A protein surface that mixes positive charge with exposed hydrophobic groups poses a problem of balance: a binder must cover nonpolar atoms without stranding charged ones away from water. This site on UPF0102 protein GPY61_04080, from Pseudomonadota, is such a surface, with arginine, lysine and glutamine lying beside leucine and phenylalanine on a helix and nearby loops.

Target sequence: MWPTRLSRKQEQGRAWEDVALAHLERHGLVLVEANFQCKLGEIDLILRDGATLVFVEVRQRAAGAPVSAAESISPAKIRRIIRAAQFYLQRFNRLPPCRIDVVAIDGNHVEWLRNAIEV

Starting minibinder, 73 residues: SEEELREVIEELKDEAVDFLREYKRGEVSEERYQNFLNFLREILREDGGVSDEEEVDRYLEEIVRTVDEYISQ

None of these binders has been made or assayed; all structures and binding effects are predictions. Each mutant is ranked against the template, meaning the best design up to that point.

## Mutant 1: E15L

E15L outperforms the starting design in silico and becomes the template. In the binder's first helix, Glu15 lies against target Cys38, Lys39 and Phe87 and hydrogen-bonds to the Lys39 backbone. Leucine gives up that bond and settles against target Leu40 and Phe87. These nonpolar neighbors probably suit a hydrocarbon better than a carboxylate, which is costly to remove from water.

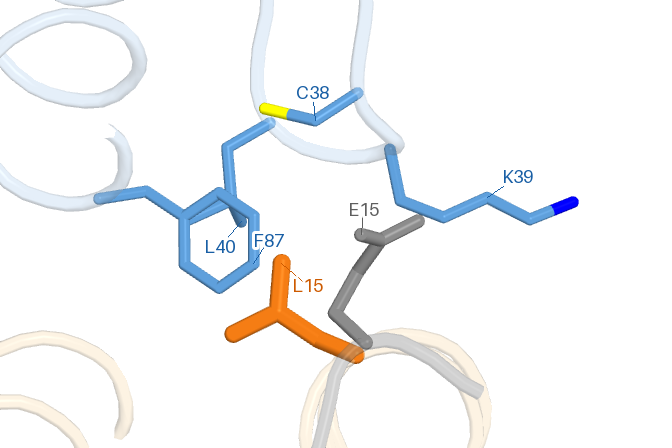
E15L, with the old side chain in gray, the new one in orange, and target Cys38, Lys39, Leu40 and Phe87 in blue. These views use one predicted model apiece and draw its polar contacts as dashes; the text follows the consensus of the predictions, so the two can differ.

## Mutant 2: R32L/E46L

R32L/E46L underperforms the template by a wide margin in silico. In the binder's second helix, Arg32 hydrogen-bonds to the backbone of target Gln90 and touches Asn93, while Glu46 forms a salt bridge with target Arg83. Leucine can make neither polar interaction, but the mutant cannot be placed reliably, and the two losses cannot be separated.

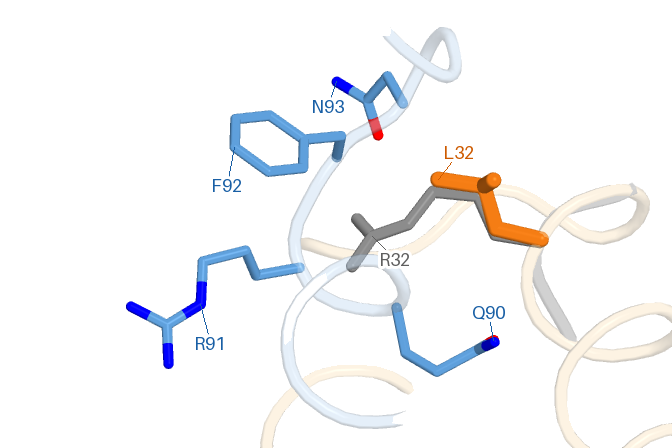
R32L laid onto the template's pose, beside target Gln90, Arg91, Phe92 and Asn93.

## Mutant 3: I43M

With I43M, the design underperforms in silico. Ile43, in the second helix, rests against target Arg83. A longer, more flexible methionine may fit there less well, though no dependable model shows where it goes.

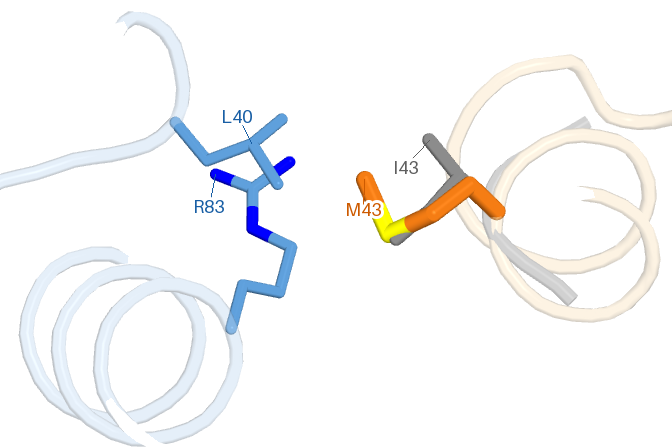
I43M with target Leu40 and Arg83.

## Mutant 4: E11N/F39V

The pair E11N/F39V greatly underperforms in silico. Binder Glu11 lies along target Lys39, and Phe39 reaches from the second helix to target Leu40, Gln86, Phe87 and Gln90. Both replacements are shorter, and valine seems too small to span that patch, but the mutant's placement is uncertain and either edit could contribute.

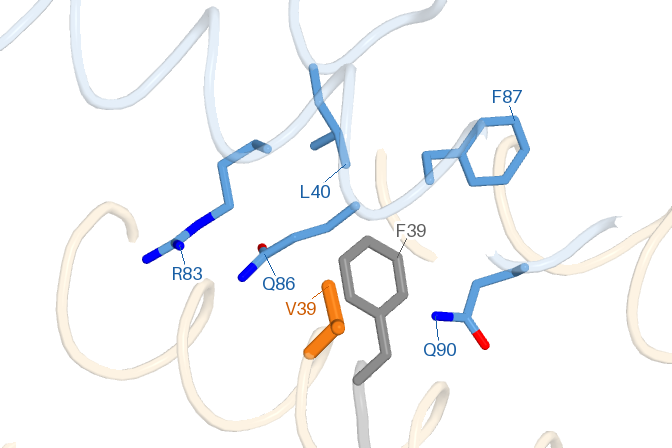
F39V with target Leu40, Arg83, Gln86, Phe87 and Gln90.

## Mutant 5: F19T/F39W

F19T/F39W underperforms the template in silico. Phe19, in the first helix, only grazes target Gln90, whereas binder Phe39 is central to the interface. Tryptophan may be too bulky, or threonine may weaken the first helix; without a trustworthy pose, both remain possible.

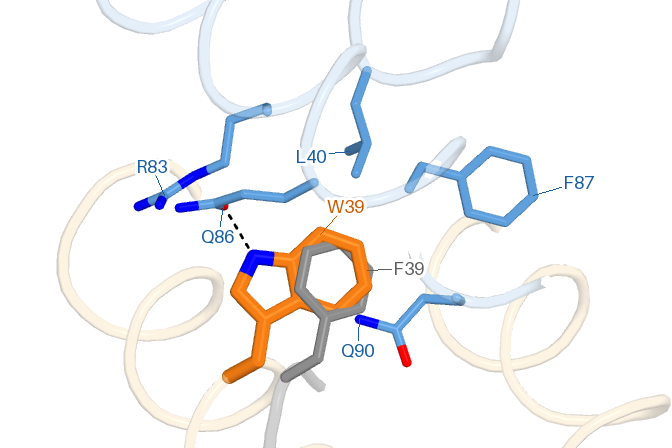
F39W among target Leu40, Gln86, Phe87 and Gln90.

## Mutant 6: E42W

The single edit E42W underperforms in silico. Glu42, in the second helix, makes only glancing contact with target Arg83, so lost packing hardly explains the result, and the mutant has no reliable pose. A large aromatic group may be unsuited to this polar margin.

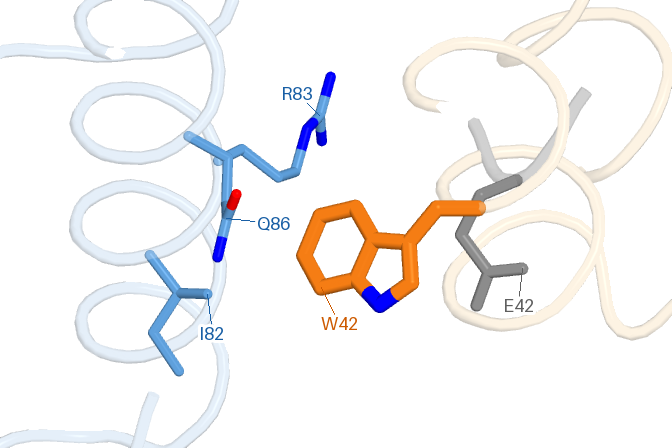
E42W near target Ile82, Arg83 and Gln86.

## Mutant 7: F19M/E42Q

F19M/E42Q roughly matches the template in silico and is not retained. Binder Met19 brushes target Gln90 as phenylalanine does, and Gln42 lightly touches target Arg83 and Gln86. Marginal contacts stay marginal, consistent with the lack of change.

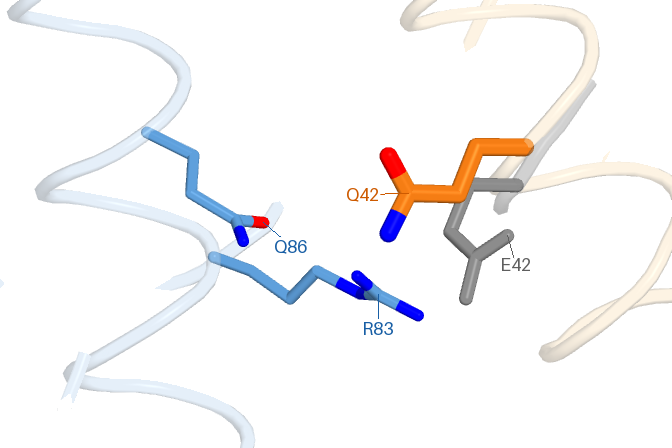
E42Q beside target Arg83 and Gln86.

## Mutant 8: F19M/S29P

F19M/S29P outperforms the template in silico, and both edits are carried forward. Met19 again only skims target Gln90. In a binder loop, Ser29 has no lasting target contact, but Pro29 rests on target Asn93 and may also stiffen the loop. Proline is the likelier contributor, although it is never tried alone.

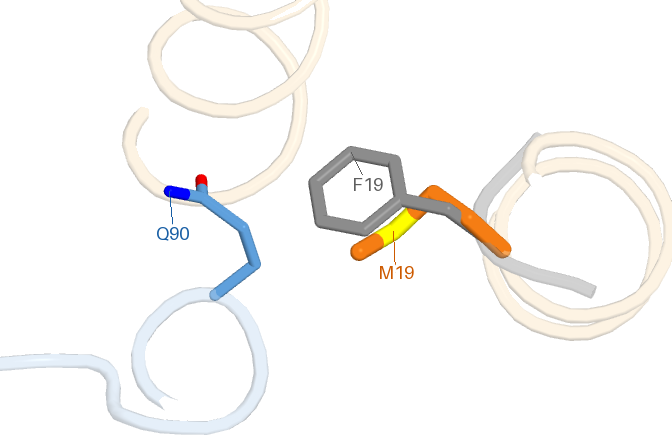
F19M beside target Gln90.

## Mutant 9: L15R/E46F

L15R/E46F underperforms in silico. The binder shifts on the target: Leu15 contacts target Lys39, Leu40 and Phe87, whereas Arg15 lies against Gln90. Binder Phe46 trades the salt bridge to target Arg83 for faint contact with Arg79 and Arg83. Binder Glu11 and Leu12 now reach target Phe87, but Asp14 and Arg32 lose packing. The result fits a nonpolar preference at position 15 without isolating it.

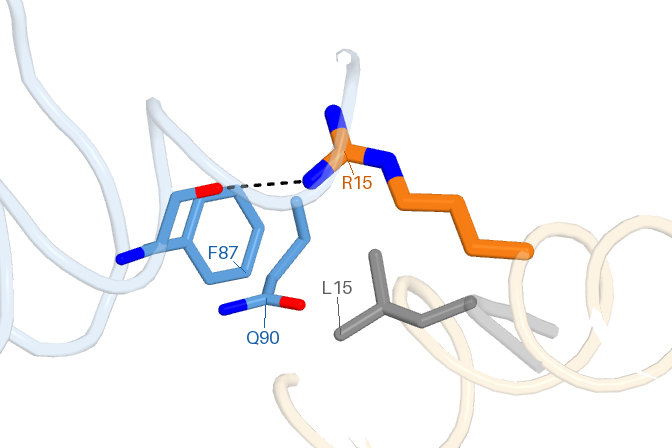
L15R near target Phe87 and Gln90, with the old binder laid onto the new pose.

## Mutant 10: E11I/E46Q

E11I/E46Q outperforms the template in silico and takes its place. In the first helix, Ile11 keeps glutamate's contact with target Lys39 and adds Leu40. Binder Gln46 loses the salt bridge and only brushes target Arg79 and Arg83. Wider nonpolar coverage plausibly outweighs that loss, though the edits are not separated.

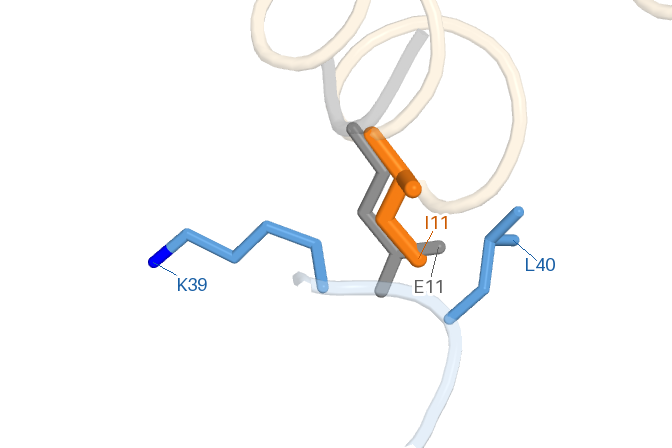
E11I with target Lys39 and Leu40.

## Mutant 11: L15M/F39V

L15M/F39V underperforms severely in silico. Binder Leu15 and Phe39 both cover target Leu40 and Phe87, so these edits alter one patch from two sides, and no convincing complex results. F39V also accompanies the large loss in mutant 4, which casts suspicion on valine without clearing methionine.

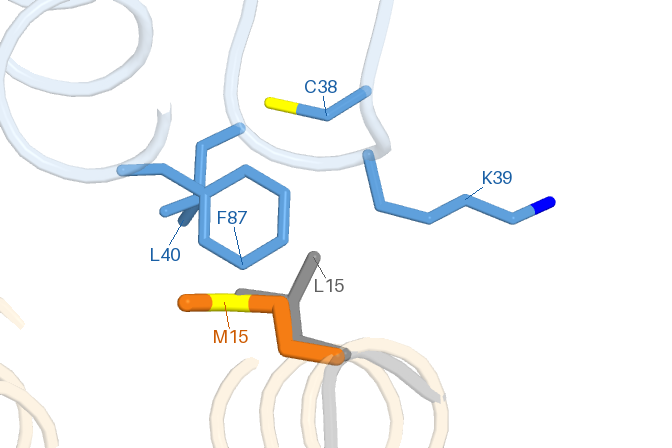
L15M laid onto the template's pose, with target Cys38, Lys39, Leu40 and Phe87.

## Mutant 12: F39Y

F39Y underperforms the template in silico. Tyrosine preserves the ring's contacts with target Leu40, Gln86, Phe87 and Gln90 and adds a hydrogen bond to the Arg83 backbone. The contacts alone do not explain the decline; perhaps taking the hydroxyl out of water costs more than the bond repays.

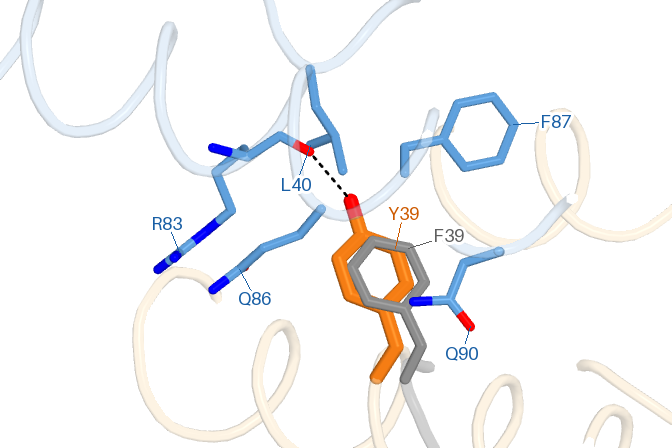
F39Y with target Leu40, Arg83, Gln86, Phe87 and Gln90.

## Mutant 13: F39N

With F39N, the binder underperforms heavily in silico. Its position on the target becomes uncertain, presumably because a small polar amide cannot replace the broad face that phenylalanine presents to target Leu40, Phe87 and the adjoining glutamines.

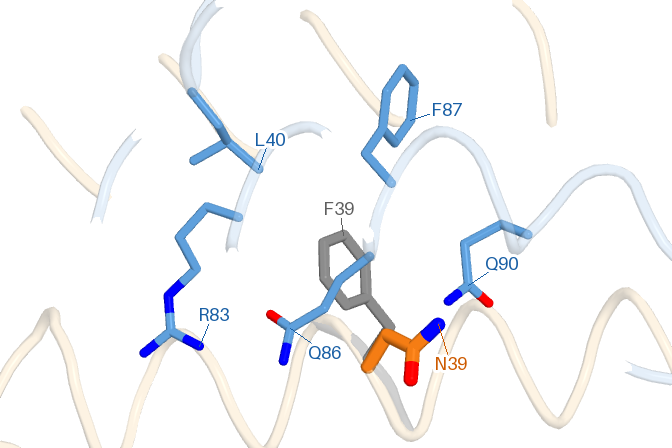
F39N laid onto the template's pose, among target Leu40, Gln86, Phe87 and Gln90.

## Mutant 14: F36L

F36L underperforms by a large margin in silico. Phe36, about one helical turn from binder Phe39, sits against target Phe87 and Gln90, which leucine scarcely reaches. Hydrophobicity alone appears insufficient without the ring's size and shape.

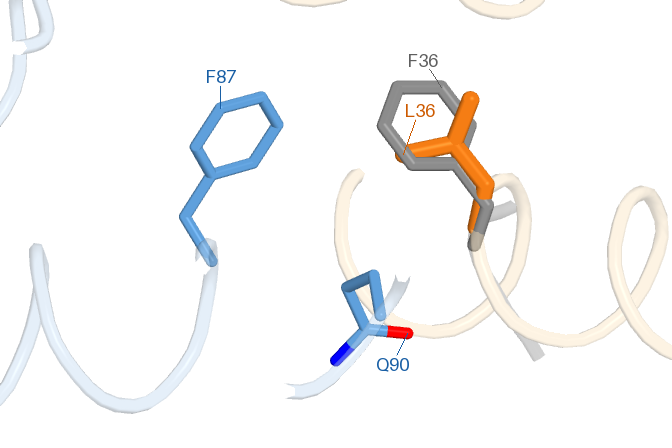
F36L beside target Phe87 and Gln90.

## Mutant 15: D14Y/F39Y

Together, D14Y/F39Y greatly underperform in silico. Binder Tyr39 repeats its contacts from mutant 12, and Tyr14, in the first helix, touches target Lys39 as aspartate does. Because the loss exceeds that of F39Y alone, D14Y appears to add a cost, possibly by removing a negative charge beside the lysine.

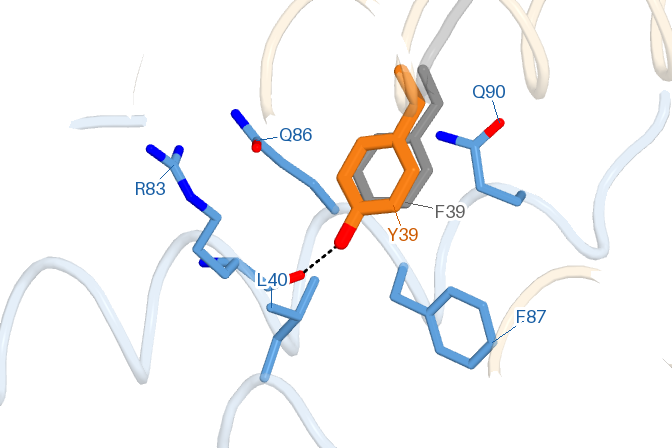
F39Y in the double mutant, with target Leu40, Arg83, Gln86, Phe87 and Gln90.

## Mutant 16: N35D/D47V

N35D/D47V, both in the second helix, underperforms sharply in silico. Binder Asp47 forms salt bridges with target Arg79 and Arg83, whereas valine merely leans on Arg83. Asp35 loses asparagine's slight contact with target Gln90. Elsewhere, binder Ile11 and Leu15 leave target Leu40 and Asp14 leaves Lys39, while contacts appear at target Gln90, Asn93 and Arg94. The salt bridges may hold the binder in register, though N35D could share responsibility.

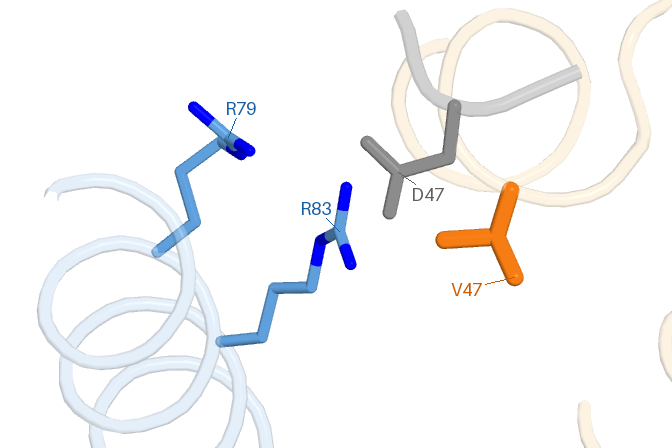
D47V with target Arg79 and Arg83.

## Mutant 17: E42D

E42D performs about level with the template in silico, so glutamate stays. Both acids only graze target Arg83, and the shorter chain seems to matter little at this edge.

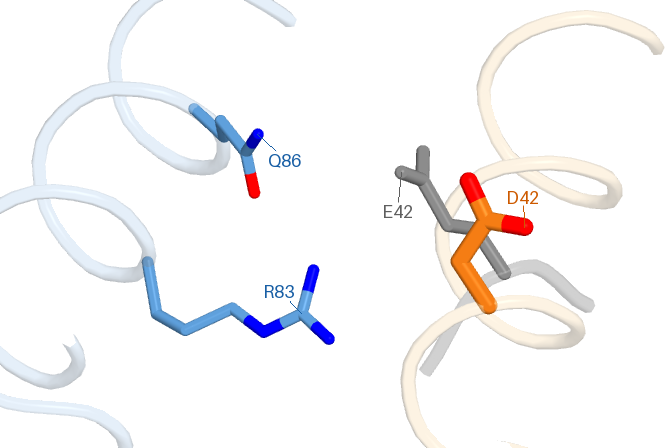
E42D near target Arg83 and Gln86.

## Mutant 18: S1G/K13Q

S1G/K13Q makes no clear difference in silico and is not kept. Neither the binder's first residue nor position 13, in the first helix, holds a target contact before or after. A hydrogen bond appears between binder Gln46 and target Arg83 without evident benefit.

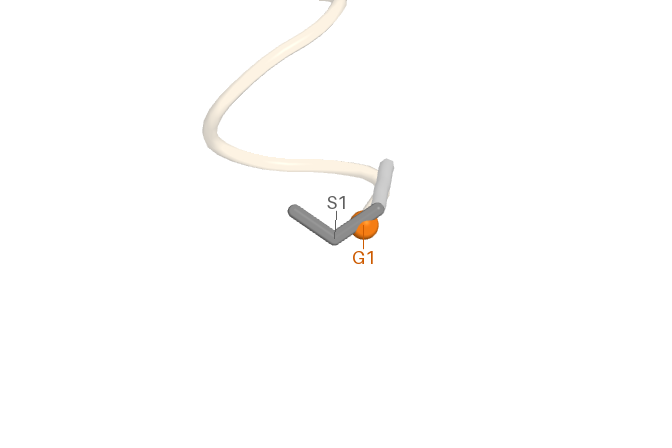
S1G, with no target residue close enough to be drawn.

## The final design

The best design in the series is mutant 10, which carries E11I/E15L/F19M/S29P/E46Q relative to the start. It far outperforms the starting design in silico, and its interface is predicted with confidence.

Final sequence: SEEELREVIEILKDLAVDMLREYKRGEVPEERYQNFLNFLREILRQDGGVSDEEEVDRYLEEIVRTVDEYISQ

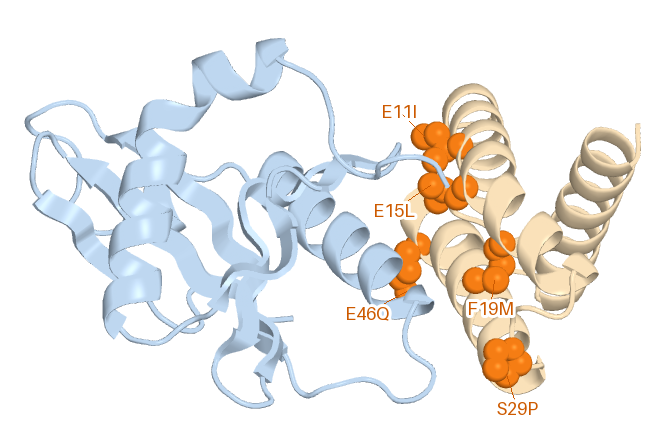
The final complex, with the target in pale blue, the binder in pale orange, and side chains that differ from the start as orange spheres.

## What this target wants

The predictions favor a nonpolar center over target Leu40 and Phe87, formed by binder Leu15, Phe36 and Phe39 and extended by Ile11. Leucine is preferred to glutamate at 15, and phenylalanine to leucine at 36. At 39, every mutant with a smaller, larger or more polar side chain underperforms.

Around that center, the favored designs keep Asp47 paired with target Arg79 and Arg83, Ile43 against Arg83, and Asp14 beside target Lys39. Binder Arg32 hydrogen-bonds to the backbone of target Arg91, and Pro29 meets target Asn93. Binder position 42 tolerates modest polar side chains, and position 46 can do without its salt bridge.

The predictions argue against charge at 15, tryptophan at 42 and methionine at 43 and, less certainly because those edits come in pairs, against hydrophobic replacements for Asp14, Arg32 or Asp47. They favor well-fitted nonpolar packing within a charge-matched rim over simply adding hydrogen bonds.